# Tuning a minibinder against a DUF2809 domain-containing protein

The target is a DUF2809 domain-containing protein.

Target sequence: MNRDPFLHLLLSRRWWTYSPRTATWIEHATHGFNLFEGAAWTVFAGLVLARFIRHRRSWIEVPYALAFFTFGLTDFREAYALDSWLIVLKAINLVALFGLRGYVIRRCYPESRLF

Starting binder: WLRHLRRIIFENDPGNFSPGDREVEREVRRTLIAFMRVELTKIMLDFVPMFSEALGVPPEELLPYAMAVVERVSEWLEQ

Here is the predicted structure of the unmutated complex.
């Protein structure tokens, strides 16, 4: 039996589900925006990876590209349903992106402000 | 526009960037930060009802703190 309601709330609570038959106009827009965001993050992942392949400044660029890619995957998942674990995972992923971006800019590409 | 982006990604020497290359570089950076701000805001707003239920606090008491975090982090992203 689950005796930790805070852990249950963090891991299993579903806040929203996209149902195309019953979706409001706003829910359709939310669905499409998450798909757009997922695609955008995937493009950023590709750009970071291309830069790494060309210049080979640090192996840390691979986890950076991966963090963009996984963040895009979370947006694609969010387009269909939002759960508490997804919220937590996206937060961790975003913090990782912030930290990795700061490192890459300072150590790998100090002459460029692209990413 | 796309030619500038290709040069920015693949150029060995950023000192060779043209004024057009620098403008595209700034636009892409601004776009990335805007996407990060949107996602940060979404995440913080999603945490409000989660913590409201967990702590038994009305969400209107948590919302100012969530927005303060968004604003502070956004300032750091733009540095």
């Amino acid at each position: 039996m689950n005796r930790d309601p805070f852990l249950h709330l963090l891991l299993s609570r579903r806040w929203w589900t996209y149902s195309p038959r019953t979706a409001t106009w706003i829910e359709h827009a939310t669905h499409g925006f998450n798909l757009f965001e997922g695609a955008a993050w995937t493009v950023f992942a590709g750009l970071v990876l291309a830069r790494f392949i060309r210049h080979r400044r640090s192996w840390i660029e691979v986890p950076y590209a991966l963090a963009f890619f996984t963040f895009g995957l979370t947006d694609f998942r969010e387009a269909y349903a939002l759960d508490s674990w997804l919220i937590v995972l996206k937060a961790i992923n975003l913090v990782a992106l912030f930290g990795l971006r700061g490192y890459v800019i300072r150590r790998c590409y100090p002459e460029s402000r692209l990413f | 526009w796309l030619r500038h982006l290709r040069r920015i990604i693949f150029e060995n020497d950023p000192g060779n960037f043209s004024p057009g290359d620098r403008e595209v570089e700034r636009e892409v950076r601004r776009t990335l930060i805007a996407f990060m701000r949107v996602e940060l805001t979404k995440i913080m707003l999603d945490f409000v009802p989660m913590f409201s239920e967990a702590l038994g606090v009305p969400p209107e008491e948590l919302l100012p703190y969530a927005m303060a975090v968004v604003e502070r982090v956004s300032e750091w992203l733009e540095q």

Every structure and binding effect described here is computed, not measured.

## The second helix and the loop before it

The first trial makes the binder mutations Glu25Asp/Glu39Ile, and predicted binding is far weaker. In the parent, the best design so far, Glu25 hydrogen-bonds to target Ser112 and the Arg113 backbone, while Glu39 hydrogen-bonds to target Trp41 and pairs with Lys90. Shortening one acid and making the other hydrophobic could disrupt both sites, but the mutant cannot be placed reliably on the target, so the cause is uncertain.

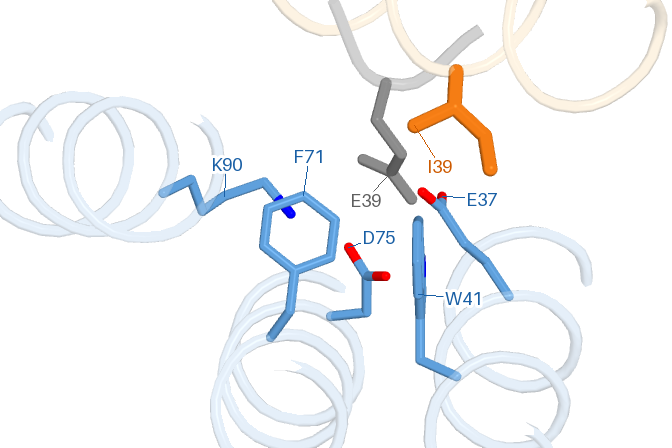
Glu39Ile, with the old side chain in gray, the new one in orange, and target Glu37, Trp41, Phe71, Asp75 and Lys90 in blue. Throughout, dashed lines are the polar contacts of just the one model drawn; some don't hold up in repeat predictions, and the text doesn't count them.

Pro14Arg, in the preceding loop, leaves predicted binding about the same. Arginine rests against target Glu111 as proline did, but forms no salt bridge and sits near the target's positive Arg57. The parent stays.

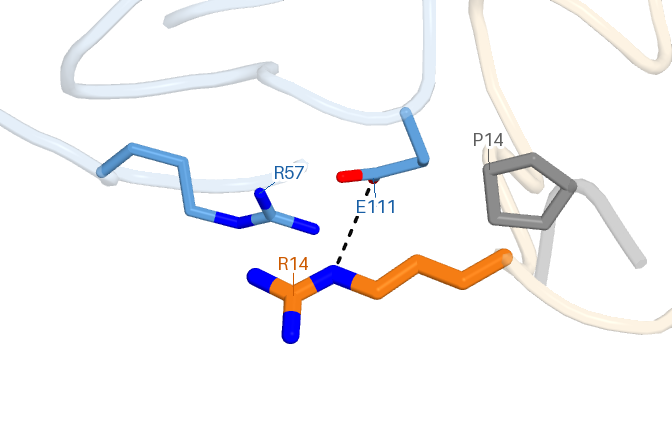
Pro14Arg beside target Arg57 and Glu111.

Arg29Glu/Ser74Thr brings a predicted gain. Binder Arg29 faced a like charge in target Arg101, whereas glutamate forms salt bridges with both Arg101 and Arg113. On the binder's third helix, position 74 makes no lasting contact either way, though Leu77 gains backbone hydrogen bonds to those same arginines. Charge reversal is the likely explanation, but neither mutation is tested alone. Both carry forward.

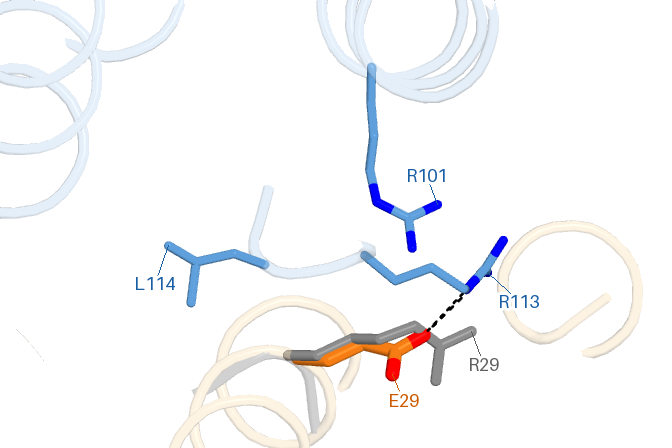
Arg29Glu with target Arg101, Arg113 and Leu114.

## Around the target's acidic patch

Asp46Gln produces no clear predicted change. It replaces a like-charge encounter with target Glu78 by a hydrogen bond, keeps contact with Ile87 and reaches Leu82. The chemistry looks tidier, so the contacts do not explain the flat result, and the mutation is not kept.

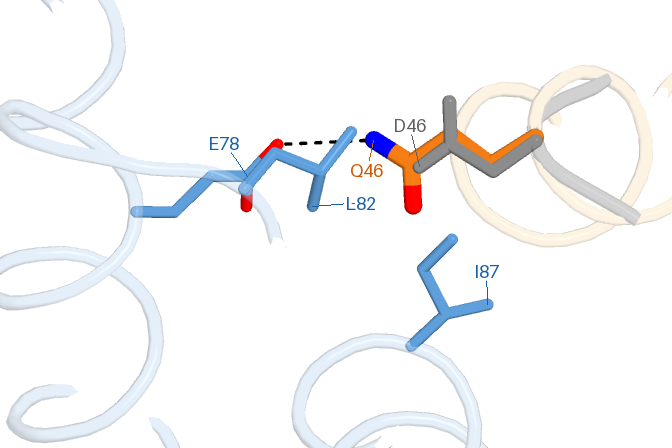
Asp46Gln near target Glu78, Leu82 and Ile87.

Glu25Asn/Lys42Arg is expected to make a weaker binder and is dropped. Asn25 bonds to the backbone of target Ser112 and Arg113, losing glutamate's bond to the serine side chain. Arg42 keeps lysine's links to target Asn34 and Glu78 and adds contact with Phe33, but gives up the salt bridges to Glu37 and Asp75. From this trial alone, either mutation could be responsible.

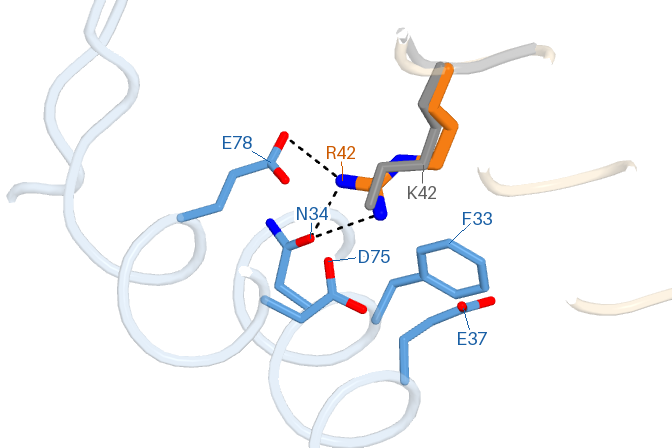
Lys42Arg among target Phe33, Asn34, Glu37, Asp75 and Glu78.

With Phe47Leu, predicted binding holds steady. The binder's ring lay across target Ile87, Val88 and Ala91, while the smaller leucine reaches only Ile87. Full coverage of this hydrophobic surface appears optional, though the parent keeps Phe47.

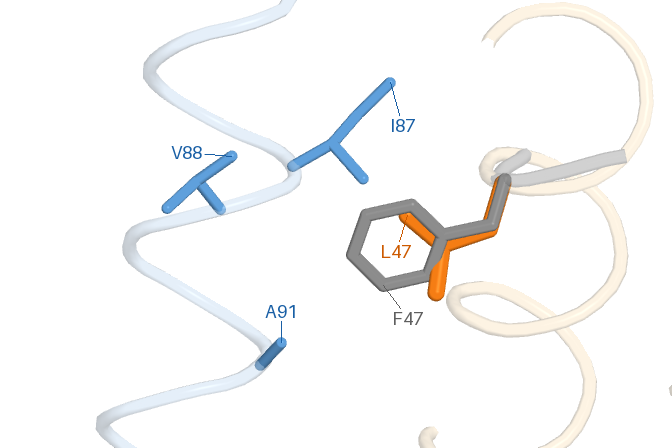
Phe47Leu against target Ile87, Val88 and Ala91.

Lys42Asn also makes little predicted difference and is set aside. Lysine hydrogen-bonds to target Asn34 and pairs with Glu37, Asp75 and Glu78, whereas asparagine only grazes Glu37. Perhaps lysine's attractions are offset by the cost of shedding water and by the nearby positive charge of target Lys90.

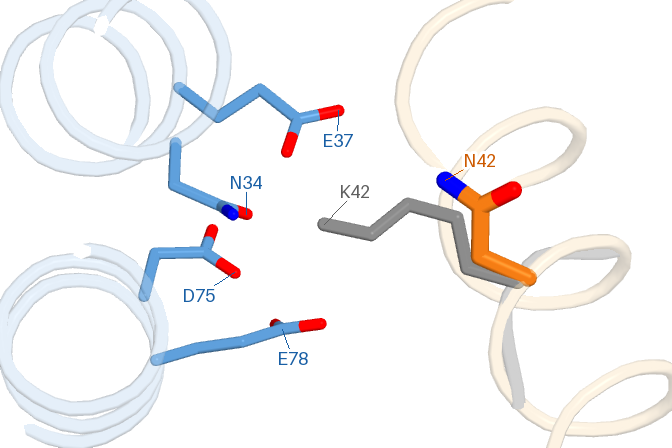
Lys42Asn with target Asn34, Glu37, Asp75 and Glu78.

## The aromatic face and the binder's N-terminus

Phe35Tyr is predicted to be neutral, so the parent stands. Either ring nestles against target Phe36, Ala40, Trp41 and Phe44. The added hydroxyl finds no hydrogen-bond partner on the target, which suggests that the shared ring does the work.

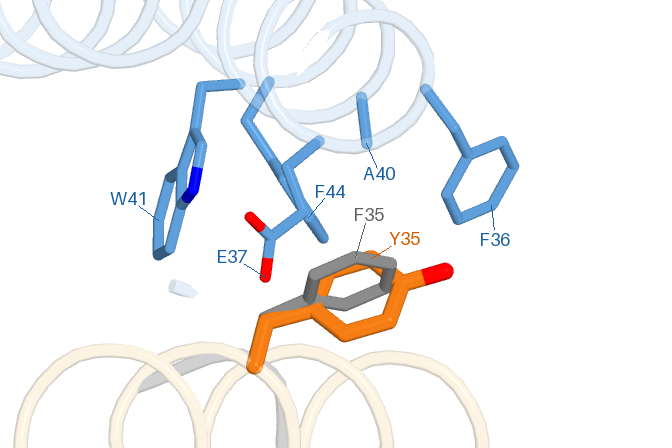
Phe35Tyr beside target Phe36, Glu37, Ala40, Trp41 and Phe44.

Trp1Gly gives a large predicted gain and becomes the new parent. Neither residue makes steady contact with the target, and the only shift elsewhere is that binder Val28 loses touch with target Phe115. The contacts therefore do not explain the gain. Removing a bulky hydrophobic group from the terminus might favor the binder's own modelled fold, but that is conjecture.

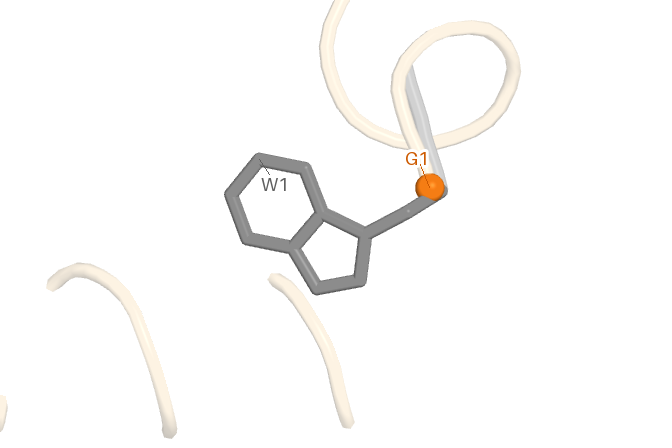
Trp1Gly, with no target residue close enough to be drawn.

## The first helix and the polar contacts of the second

Phe10Leu/Lys42Arg leaves predicted binding essentially unchanged, and neither mutation is kept. In the binder's first helix, Leu10 leans on target Ala50 instead of Arg54, retaining the backbone hydrogen bond to Arg54 but not the one to His55. Arg42 loses the salt bridge to target Glu37, holds those to Asp75 and Glu78, and touches Phe33.

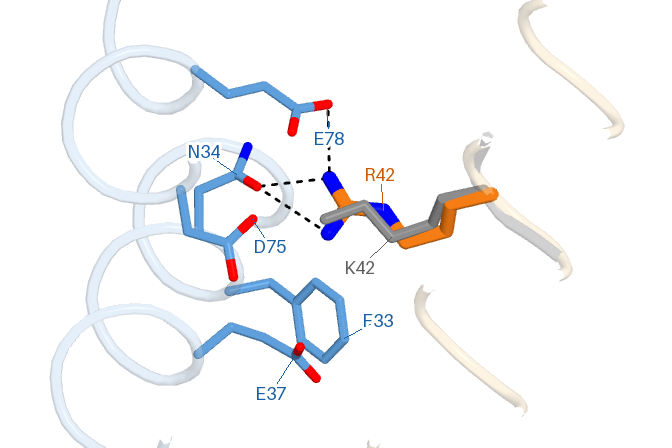
Lys42Arg facing target Phe33, Asn34, Glu37, Asp75 and Glu78.

Lys42Arg alone is likewise neutral in the prediction and is not adopted. It again trades the bridge to target Glu37 for contact with Phe33. This tolerance points to Glu25Asn as the likelier cause of the earlier Glu25Asn/Lys42Arg loss, although the parent has changed since then.

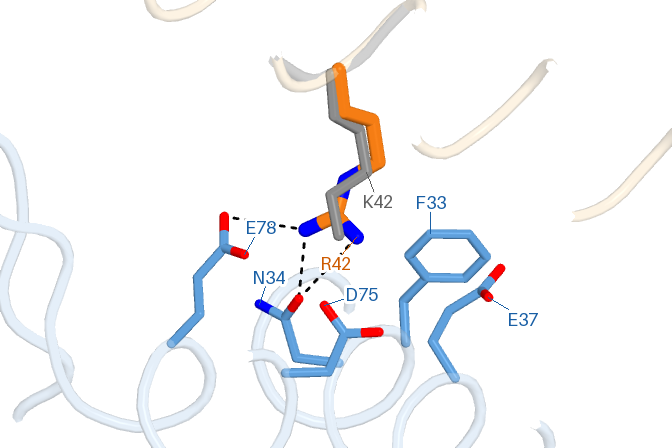
Lys42Arg and the surrounding target residues Phe33, Asn34, Glu37, Asp75 and Glu78.

Phe10Leu/Asp46Gln yields neither a predicted gain nor a loss. Each mutation repeats its earlier behavior: Leu10 meets target Ala50, and Gln46 hydrogen-bonds to target Glu78 while touching Leu82 and Ile87. Combining them reveals no hidden benefit, and the parent remains.

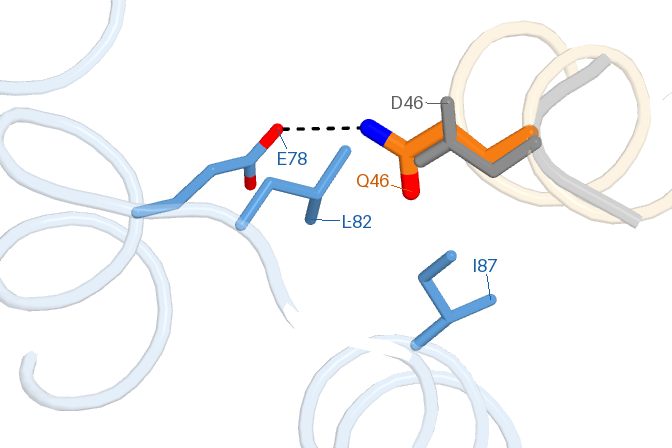
Asp46Gln alongside target Glu78, Leu82 and Ile87.

Glu29Leu/Glu39Lys is a predicted loss and is discarded. Leu29 still touches target Arg113 but cannot form glutamate's salt bridges to it and Arg101. Lys39 pairs with target Asp75 and hydrogen-bonds to Thr74, at the price of the Trp41 hydrogen bond and the Lys90 salt bridge. Losing the acid at binder position 29 is a plausible cause, consistent with the earlier gain, but the two effects cannot be separated.

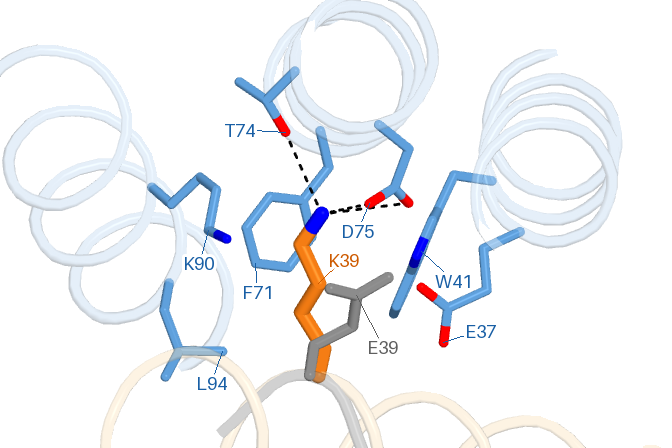
Glu39Lys among target Glu37, Trp41, Phe71, Thr74, Asp75 and Lys90.

After Glu39Ser, predicted binding is about level with the parent, which keeps its glutamate. Serine touches only target Phe71. It gives up the bonds to target Trp41 and Lys90 but also escapes the like charges of Glu37, Asp75 and Glu78, and these effects may cancel. Glu39 thus seems dispensable, which casts suspicion on Glu25Asp in the first trial without clearing isoleucine at position 39.

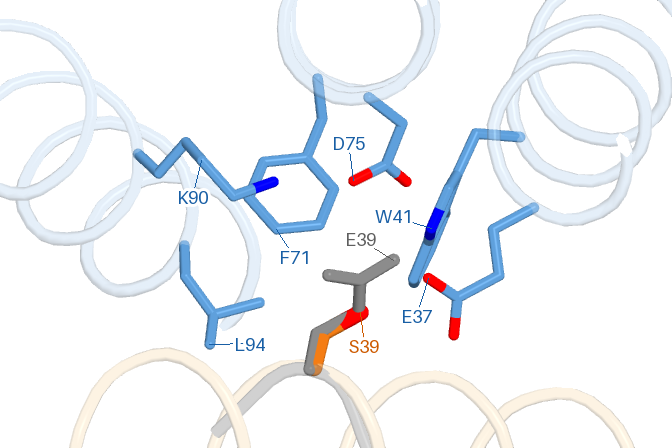
Glu39Ser near target Glu37, Trp41, Phe71, Asp75 and Lys90.

Phe10Leu by itself has no appreciable predicted effect and is not retained. The side chain again shifts from target Arg54 to Ala50, and the backbone bond to His55 disappears while the one to Arg54 survives. An aromatic ring appears unnecessary here.

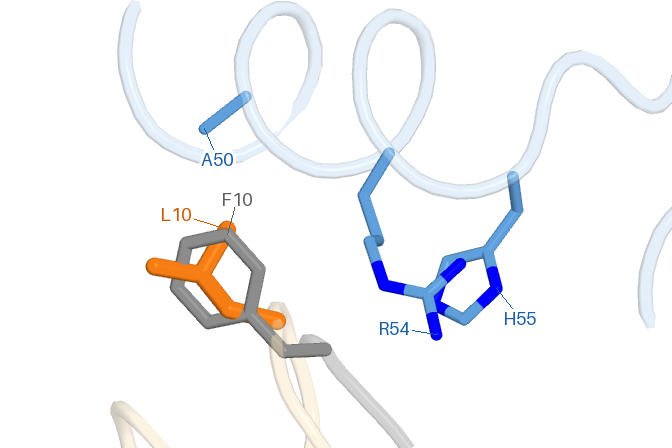
Phe10Leu with target Ala50, Arg54 and His55.

## The target's Trp15 patch and the binder's C-terminus

Met50Tyr/Gln79Arg is expected to bind about as well as the parent and is not carried forward. Tyr50 stays against target Trp15 but exchanges methionine's contacts with Ser84 and Ile87 for target Leu10, possibly an even trade. Binder residue 79 bonds to target Arg113 through its backbone, which works with either side chain.

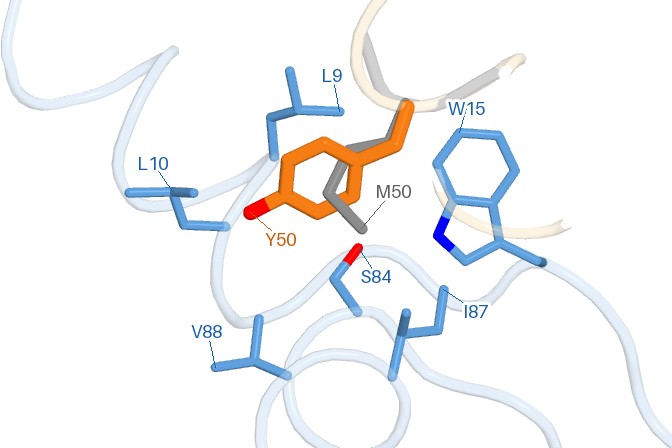
Met50Tyr beside target Leu9, Leu10, Trp15, Ser84 and Ile87.

## What this target wants from a binder

The best design overall carries Trp1Gly/Arg29Glu/Ser74Thr and is expected to be a far stronger binder than the starting one.

Final binder: GLRHLRRIIFENDPGNFSPGDREVEREVERTLIAFMRVELTKIMLDFVPMFSEALGVPPEELLPYAMAVVERVTEWLEQ

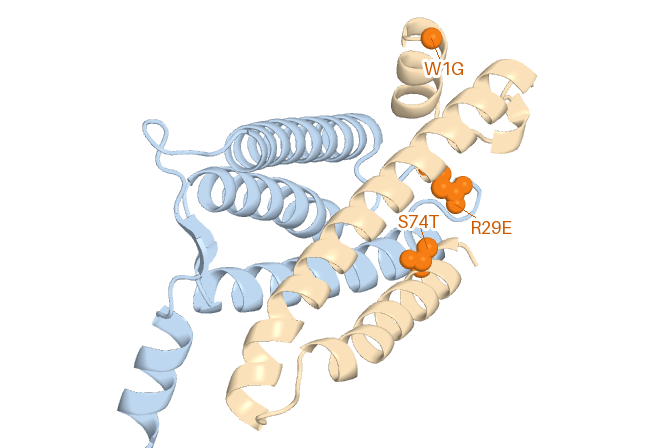
The whole final complex, with the target in pale blue, the binder in pale orange and the side chains that differ from the start as orange spheres.

The predictions favor a long helix with a hydrophobic face. Binder Leu32 and Phe35 cover the aromatic surface around target Trp41, while binder Met36, Leu40, Ile43 and Phe47 follow the target helix from Phe98 back to Ile87. Of these binder positions, only 35 and 47 are varied, accepting tyrosine and leucine respectively, so the importance of the others is inferred from the modelled structure.

Beside that face, the predictions favor glutamate at binder position 29, opposite target Arg101 and Arg113, and at position 25, within reach of target Ser112. Shortening Glu25 or removing either charge looks best avoided, although all that evidence comes from paired mutations. Glycine is strongly favored over tryptophan at position 1, despite lying outside the interface.

Elsewhere, predicted binding is forgiving: binder position 10 takes phenylalanine or leucine, 39 glutamate or serine, 42 lysine, arginine or asparagine, and 46 aspartate or glutamine. Around the target's acidic patch, where Lys90 mixes in a positive charge, avoid assuming that an extra hydrogen bond or salt bridge will bring a predicted gain.